Designing a minibinder against a DUF35 protein

The target is a DUF35 domain-containing protein from Nitrospirota. The site spans several strands and adjoining loops, where hydrophobic side chains mix with polar groups.

Target sequence: MSSSLVLAEEPTSIQQILEEPKIYHLRHVTMRGTVRDVQPLAPYTLASGDPCYGAYLFRLEEDEATISVAVLGICGRPVVRDPEVEDGDRVEVSATIQAPSHGGTILSFKGPKAASEEEAVVQAVADRILPIVE

Starting binder, a helical design of 64 residues: NFRLSFAEIFRFMDLQTAKDLYHRWQEARRQGRFDPDSPEGREFEEFMLQLAWYIIEHLAEQQQ

Computed backbone of the complex, before any changes:
């Protein structure tokens, strides 16, 4: 009996993440889906004055499930380029899941607050996005 | 004791501090100076992920 041993992470269903967010909190996952609602974000600066470019966010859609994905800017030199993705792209996203259901504190504009189901948002911070060739 | 808990740090967080902390952390990770698999690293990673979304939410809000 052999099992498939894959050093790269196997794709994780977005629906599974949303159904059991406590299991996935702080887990690094690979997700697959269709890119929706890409929002490029303005450059920002660090206290040093270094600019950061290329931040954006989007929703990743798999069947009827969606998760918000953030990509932070690259700092230290100007990079003039669009987000790596466009609406409708089929992509594989490697990201760390943030799910506040573990009694954690959610940082918001108005300061930290305890998570609640009505305010719970399952989110991801991506470190790698690759196109899917179908 | 000079250490603050993460909850105390969140109480006084502002956007500029969040940007600076997040990107210093990213640089430390890239340089191999940070082990996210240690117990201390996992706790800090949770904080840094919250900072990432704090930054993103502010940037998105500024554009609306």
């Amino acid at each position: 009996m052999s099992s498939s041993l894959v050093l790269a992470e196997e794709p994780t269903s977005i629906q599974q993440i949303l159904e059991e967010p406590k299991i996935y909190h702080l887990r690094h996952v690979t997700m697959r889906g269709t890119v929706r609602d890409v929002q490029p974000l303005a450059p920002y600066t660090l206290a040093s004055g270094d600019p950061c470019y290329g931040a954006y966010l989007f929703r990743l859609e798999e069947d009827e499930a969606t998760i918000s994905v953030a990509v932070l800017g690259i700092c230290g030199r100007p990079v003039v380029r669009d987000p790596e993705v466009e609406d409708g792209d089929r992509v594989e996203v490697s990201a760390t899941i943030q799910a506040p259901s573990h009694g954690g504190t959610i940082l918001s504009f108005k300061g930290p607050k305890a998570a609640s189901e009505e305010e719970a948002v399952v989110q991801a911070v991506a470190d790698r996005i690759l196109p899917i060739v179908e | 004791n000079f250490r603050l808990s993460f909850a105390e740090i969140f109480r006084f967080m502002d956007l500029q501090t969040a940007k600076d902390l997040y990107h210093r952390w990213q640089e430390a990770r890239r340089q191999g100076r940070f082990d996210p698999d240690s117990p201390e690293g996992r706790e800090f990673e949770e904080f840094m992920l919250q900072l990432a979304w704090y930054i993103i939410e502010h940037l998105a809000e500024q554009q609306q």

All structures and binding effects here are inferred by computation, not observed experimentally. Mutations always refer to the binder, and each trial is made from and compared with the working design, the best one so far.

Problem. What does W53F+Q63M, in helix 3, do to binding?

Solution. Predicted binding is much weaker. Binder W53 lies against target S68, V69, A70 and Q123 and hydrogen-bonds to the A124 backbone, while binder Q63 bonds to the target backbone at P40 and A42. Neither replacement side chain can donate such bonds, a plausible cause, though the variant cannot be placed reliably.

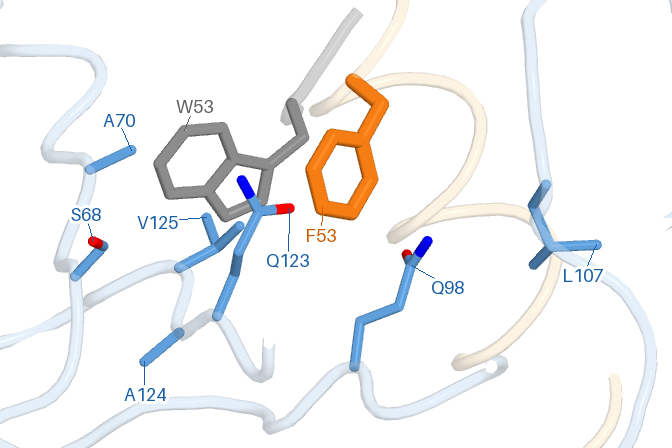
W53F near target S68, A70 and Q123, with the old side chain gray, the new one orange and target residues blue. Here and below, any dashes link polar atoms that lie close in one sampled model; the text follows the consensus of the predictions, so the two can differ.

Problem. How does H23W+L49S, spanning helices 2 and 3, fare?

Solution. It is expected to be a far weaker binder, and its position is uncertain. Binder H23 hydrogen-bonds to target Y44, and binder L49 covers target T96 and V125. A small, polar serine probably covers that patch poorly, but the two mutations are not separated.

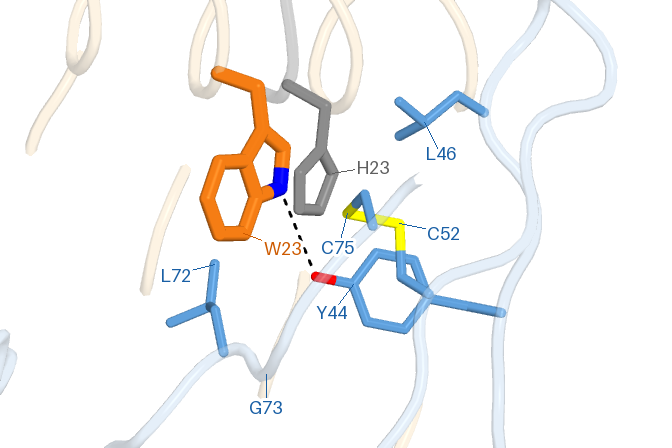
H23W beside target Y44, L46 and C75.

Problem. What follows from L49A+L59A+E61Q in helix 3?

Solution. Predicted binding is greatly reduced, with no dependable model of the complex. Besides the L49 contacts, binder L59 meets target L41 and Y44, and binder E61 meets target F109. Shortening both leucines likely sacrifices hydrophobic packing.

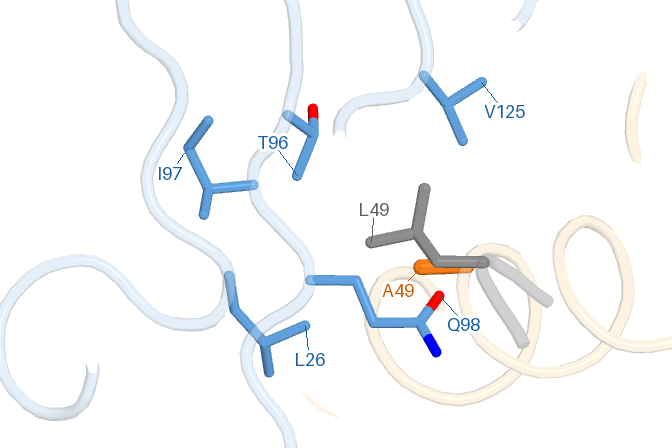
L49A overlaid on the working design, near target T96 and V125.

Problem. What is the effect of K19I+Y54F, in helices 2 and 3?

Solution. Predicted binding is improved, and this becomes the working design. Binder I19 keeps lysine's contact with target Y44 and adds L46, plausibly a better match for those nonpolar neighbors. Without its hydroxyl, the binder's ring at 54 shifts from target L107 and S108 to S108 and F109. Either mutation could be responsible.

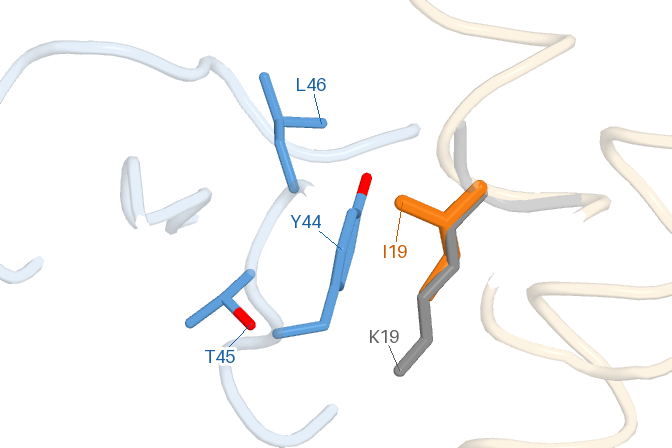
K19I beside target Y44, T45 and L46.

Problem. How does I19W+I56W compare?

Solution. Predicted binding is far weaker. Binder I56, in helix 3, nestles among target L41, L57, A70 and L72, while binder I19 rests on target Y44 and L46. Tryptophan may crowd either spot, although no trustworthy arrangement emerges to show it.

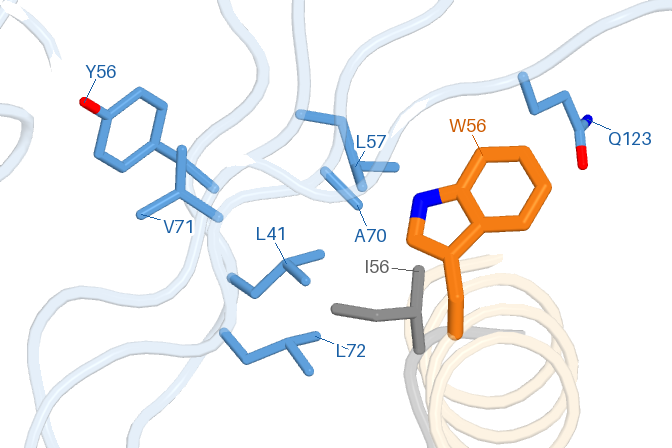
I56W among target L41, L57, A70 and L72.

Problem. What happens with T17E+A60K, in helices 2 and 3?

Solution. Predicted binding is reduced. Binder position 17 has no stable target contact before or after, and binder K60 leans on target L57, which alanine only grazed. Elsewhere, binder E57 loses target S108 while binder Q50 gains a bond to the target T105 backbone. These contacts do not clearly explain the decline.

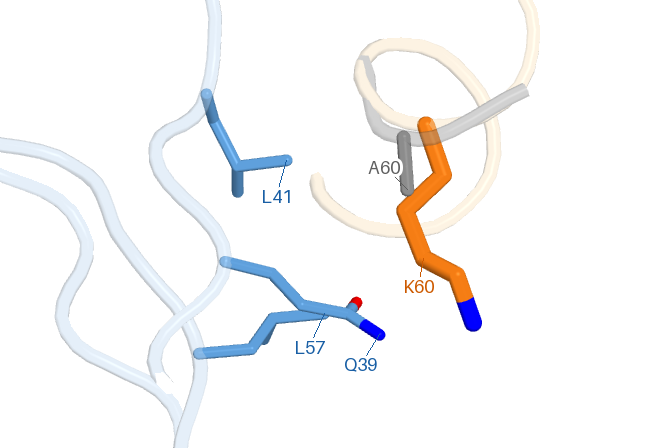
A60K near target Q39, L41 and L57.

Problem. What does F54D+L59H do in helix 3?

Solution. The variant is expected to be a much weaker binder and finds no clear placement. Binder F54 touches target S108 and F109, and binder L59 touches target L41 and Y44. Charged aspartate and polar histidine probably suit these largely nonpolar surfaces poorly.

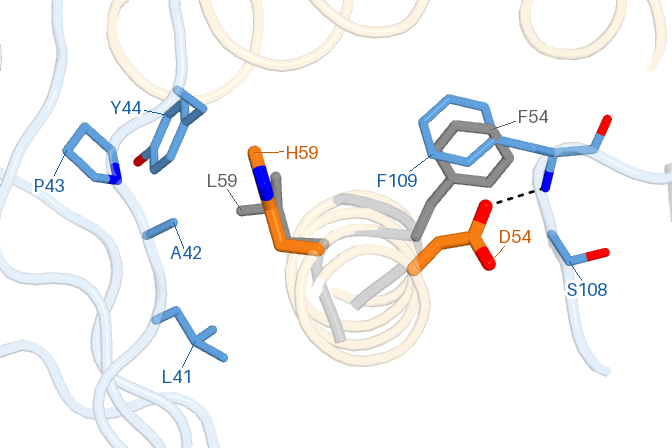
F54D+L59H with target L41, Y44, S108 and F109.

Problem. How does R42K+I56A+A60K, all in helix 3, turn out?

Solution. Predicted binding is greatly reduced. Binder A56 only brushes target L41, L57 and L72, where isoleucine sat snugly. Binder K60 meets target Q39, and binder position 42 still just grazes target L26. Lost packing, the added charge or their combination could be the cause.

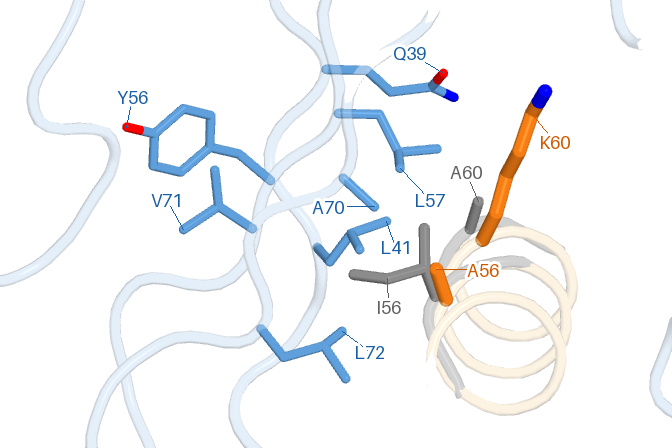
I56A+A60K with target Q39, L41, L57 and L72.

Problem. What results from H23W+W53G+I56M?

Solution. Predicted binding is much weaker, and the new contacts cannot be assigned. Glycine removes the binder's large ring from target S68, V69, A70 and Q123 and also tends to destabilize helices. That makes W53G a likely contributor, though it is not tested alone.

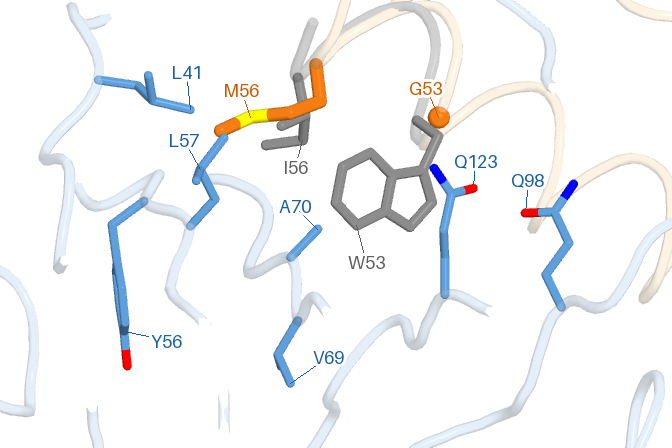
W53G+I56M overlaid on the working design, near target L57, V69 and A70.

Problem. How does helix 3 respond to E46L+E57D+L59H?

Solution. Predicted binding is sharply reduced, with no settled binding geometry. Binder E46 normally meets target H25 and L26, and binder E57 meets target S108. L59H has now appeared in two large losses, suggesting that target L41 and Y44 prefer leucine as a partner.

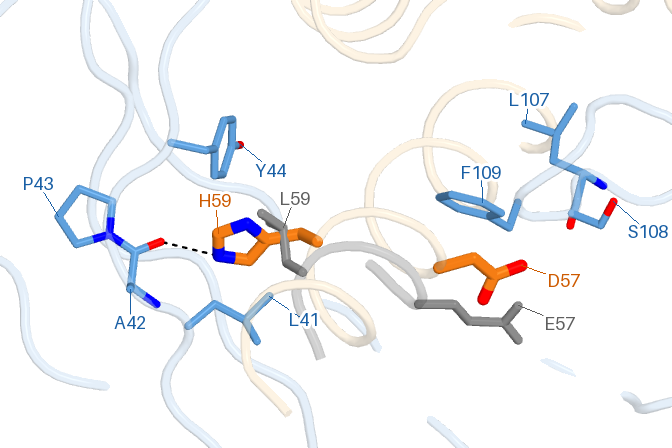
E57D+L59H near target L41, Y44 and S108.

Problem. What does E45M+I56A+E57L do in the same helix?

Solution. It is expected to be a stronger binder and becomes the working design. Binder M45 settles against the hydrophobic target L26, which glutamate hardly reached. Binder A56 retains only target L57, while the binder's own L57 skims target L107 and S108. Elsewhere, binder R29 gains a hydrogen bond to target T96, binder R42 engages target L26, and binder F54 trades target F109 for L107.

I56A thus occurs in both a loss and a gain. The other mutations may compensate here, or A60K, present in two losses, may have been the earlier liability.

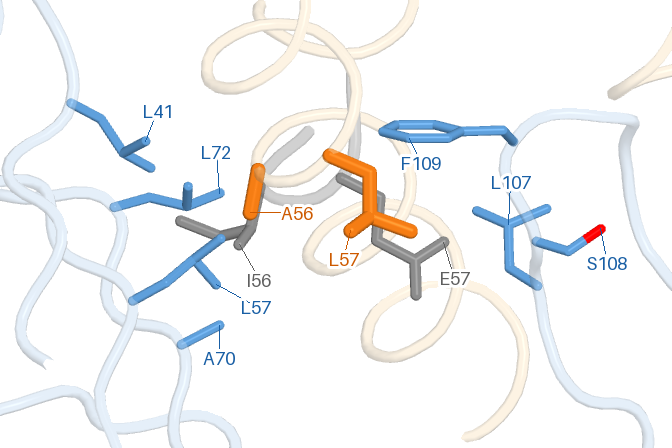
I56A+E57L with target L57, L107 and S108.

Problem. What is predicted for I19F+Q26R+I55Y, in helices 2 and 3?

Solution. Predicted binding is far weaker, and the complex is poorly defined. Binder I19 and I55 contact target Y44 and L72 respectively, whereas binder Q26 scarcely reaches target D127. Aromatic rings may not fit where the isoleucines sit.

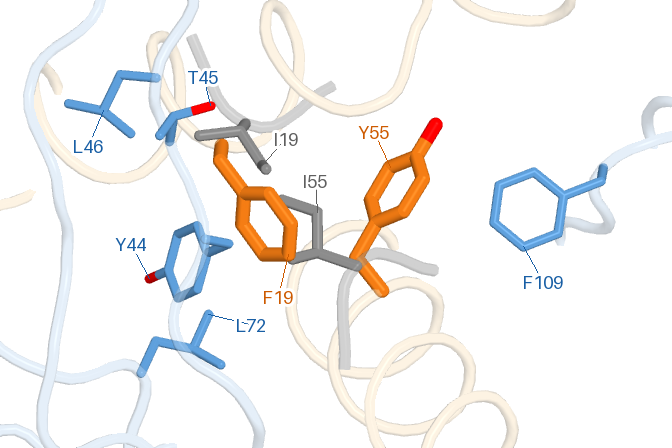
I19F+I55Y near target Y44, L46 and L72.

Problem. How does I19S+H23W, in helix 2, compare?

Solution. Predicted binding is essentially unchanged, so the working design stays. Binder S19 still touches target Y44. Binder W23 keeps histidine's hydrogen bond to target Y44 and its contacts with L46 and C75, adding L72 and G73. Tryptophan evidently can fit here, which points toward its companion mutations in the earlier losses, although opposing effects could be cancelling in this pair.

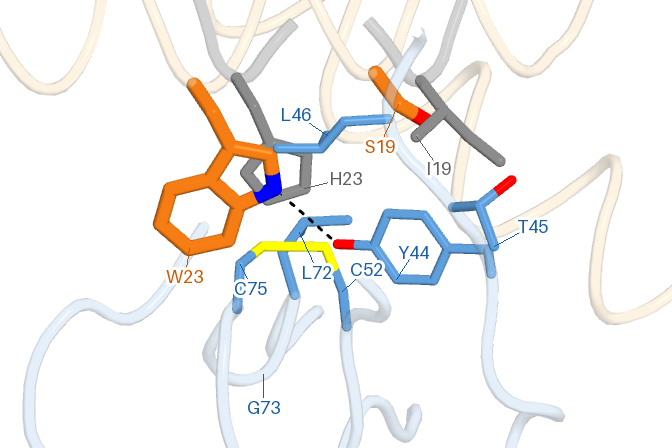
I19S+H23W with target Y44, L46, L72 and C75.

Problem. What comes of Q26R+Q50N, in helices 2 and 3?

Solution. Predicted binding is stronger, and both mutations join the working design. The longer binder R26 hydrogen-bonds to the target backbone at G73 and D127. Binder N50, like glutamine, makes only glancing contact around target Q98, T105 and L107. The new bonds are the likelier explanation, but neither mutation is isolated, and Q26R did not rescue its earlier combination.

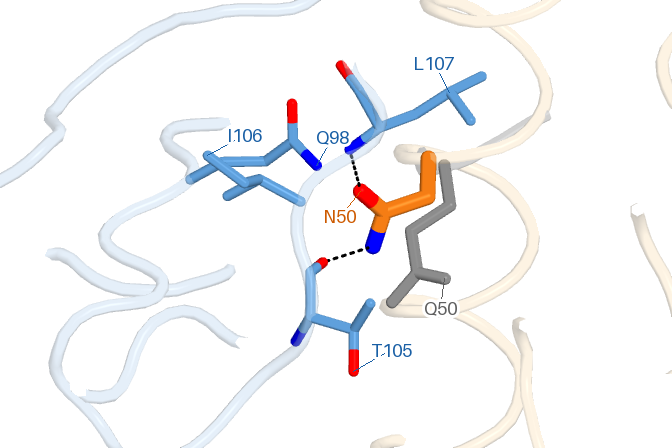
Q50N near target Q98, T105, I106 and L107.

Problem. What does F6W+L49A+A56Y do, across helices 1 and 3?

Solution. Predicted binding is greatly reduced, leaving no reliable structure. Binder F6 rests on target T105, binder L49 on target T96, Q98 and V125, and binder A56 on target L57. Alanine at 49 may leave a gap, while the larger rings may crowd their surroundings.

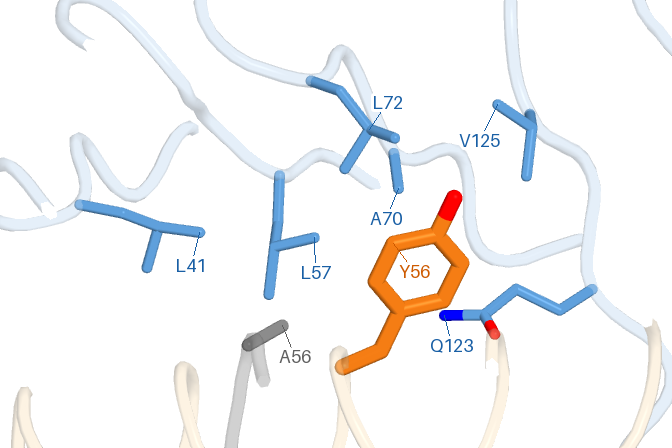
A56Y among target L41, L57, A70 and L72.

Problem. How does R42K+A56L+L59W fare?

Solution. It is expected to be a much weaker binder, with an unresolved orientation. Binder R42 contacts target L26, while binder A56 and L59, a helical turn apart, face target L57, L41 and Y44. Enlarging both may overfill that space, even with hydrophobic side chains.

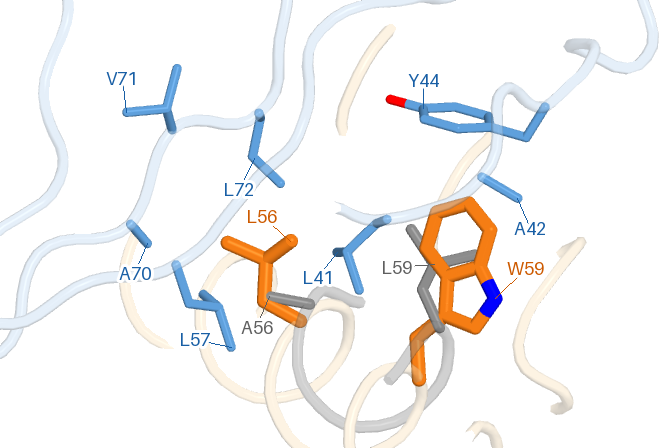
A56L+L59W beside target L41, Y44 and L57.

Problem. What is the effect of Q16M+L59V, in helices 2 and 3?

Solution. Predicted binding is weaker. Binder M16 exchanges a hydrogen bond to the target T45 backbone for contact with A47. The shorter binder V59 keeps target L41 but loses Y44, and binder R29 loses its bond to target T96. Any of these losses could contribute.

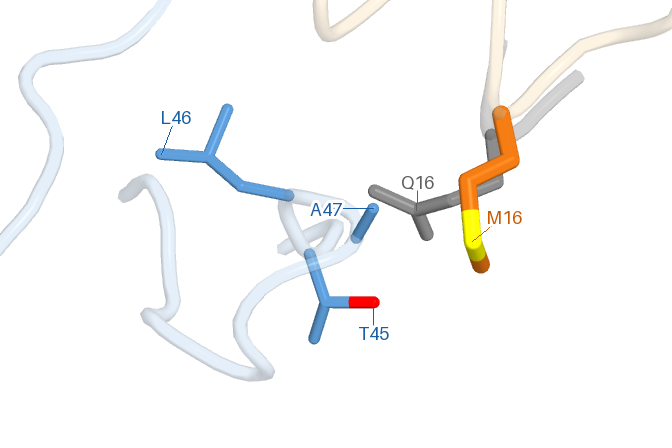
Q16M beside target T45, L46 and A47.

Problem. What happens with D20V+L49D, in helices 2 and 3?

Solution. Predicted binding is far weaker, and no convincing complex forms in the model. Valine cannot reproduce the side-chain hydrogen bond from binder D20 to the target A47 backbone. Aspartate at binder position 49 would bring a charge against target V125, probably at considerable cost.

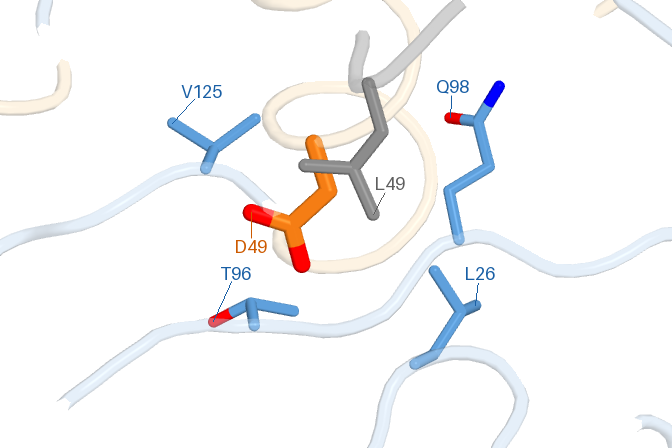
L49D near target T96, Q98 and V125.

The best design overall carries K19I+Q26R+E45M+Q50N+Y54F+I56A+E57L and is expected to be a much stronger binder than the start, with a confidently modelled interface.

Final sequence: NFRLSFAEIFRFMDLQTAIDLYHRWREARRQGRFDPDSPEGREFMEFMLNLAWFIALHLAEQQQ

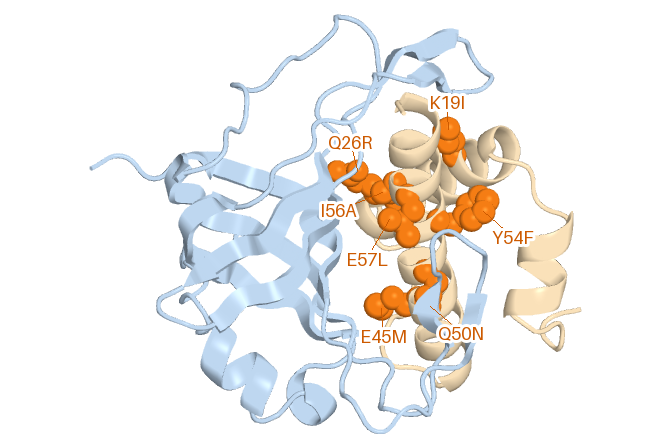
The whole final complex, with the target pale blue, the binder pale orange and side chains that differ from the start as orange spheres.

The predictions favor a hydrophobic face on binder helix 3. It places a leucine at 49 against target T96, Q98 and V125, a tryptophan at 53 across target S68 to A70, and a leucine at 59 against target L41 and Y44. Around these, binder I19, M45, F54 and I55 offer nonpolar surfaces to target Y44, L26, L107 and L72 respectively. Hydrogen bonds complete the interface: binder Q16, D20, R26 and Q63 reach the target backbone, while binder H23 and R29 engage target Y44 and T96.

Because every trial combines mutations, advice on single positions remains an inference. The predictions disfavor small or polar residues at binder position 49, replacing W53 or L59, aspartate at 54 and lysine at 60. At binder position 56 they accept isoleucine or, with suitable accompanying mutations, alanine, and they argue against large aromatic rings.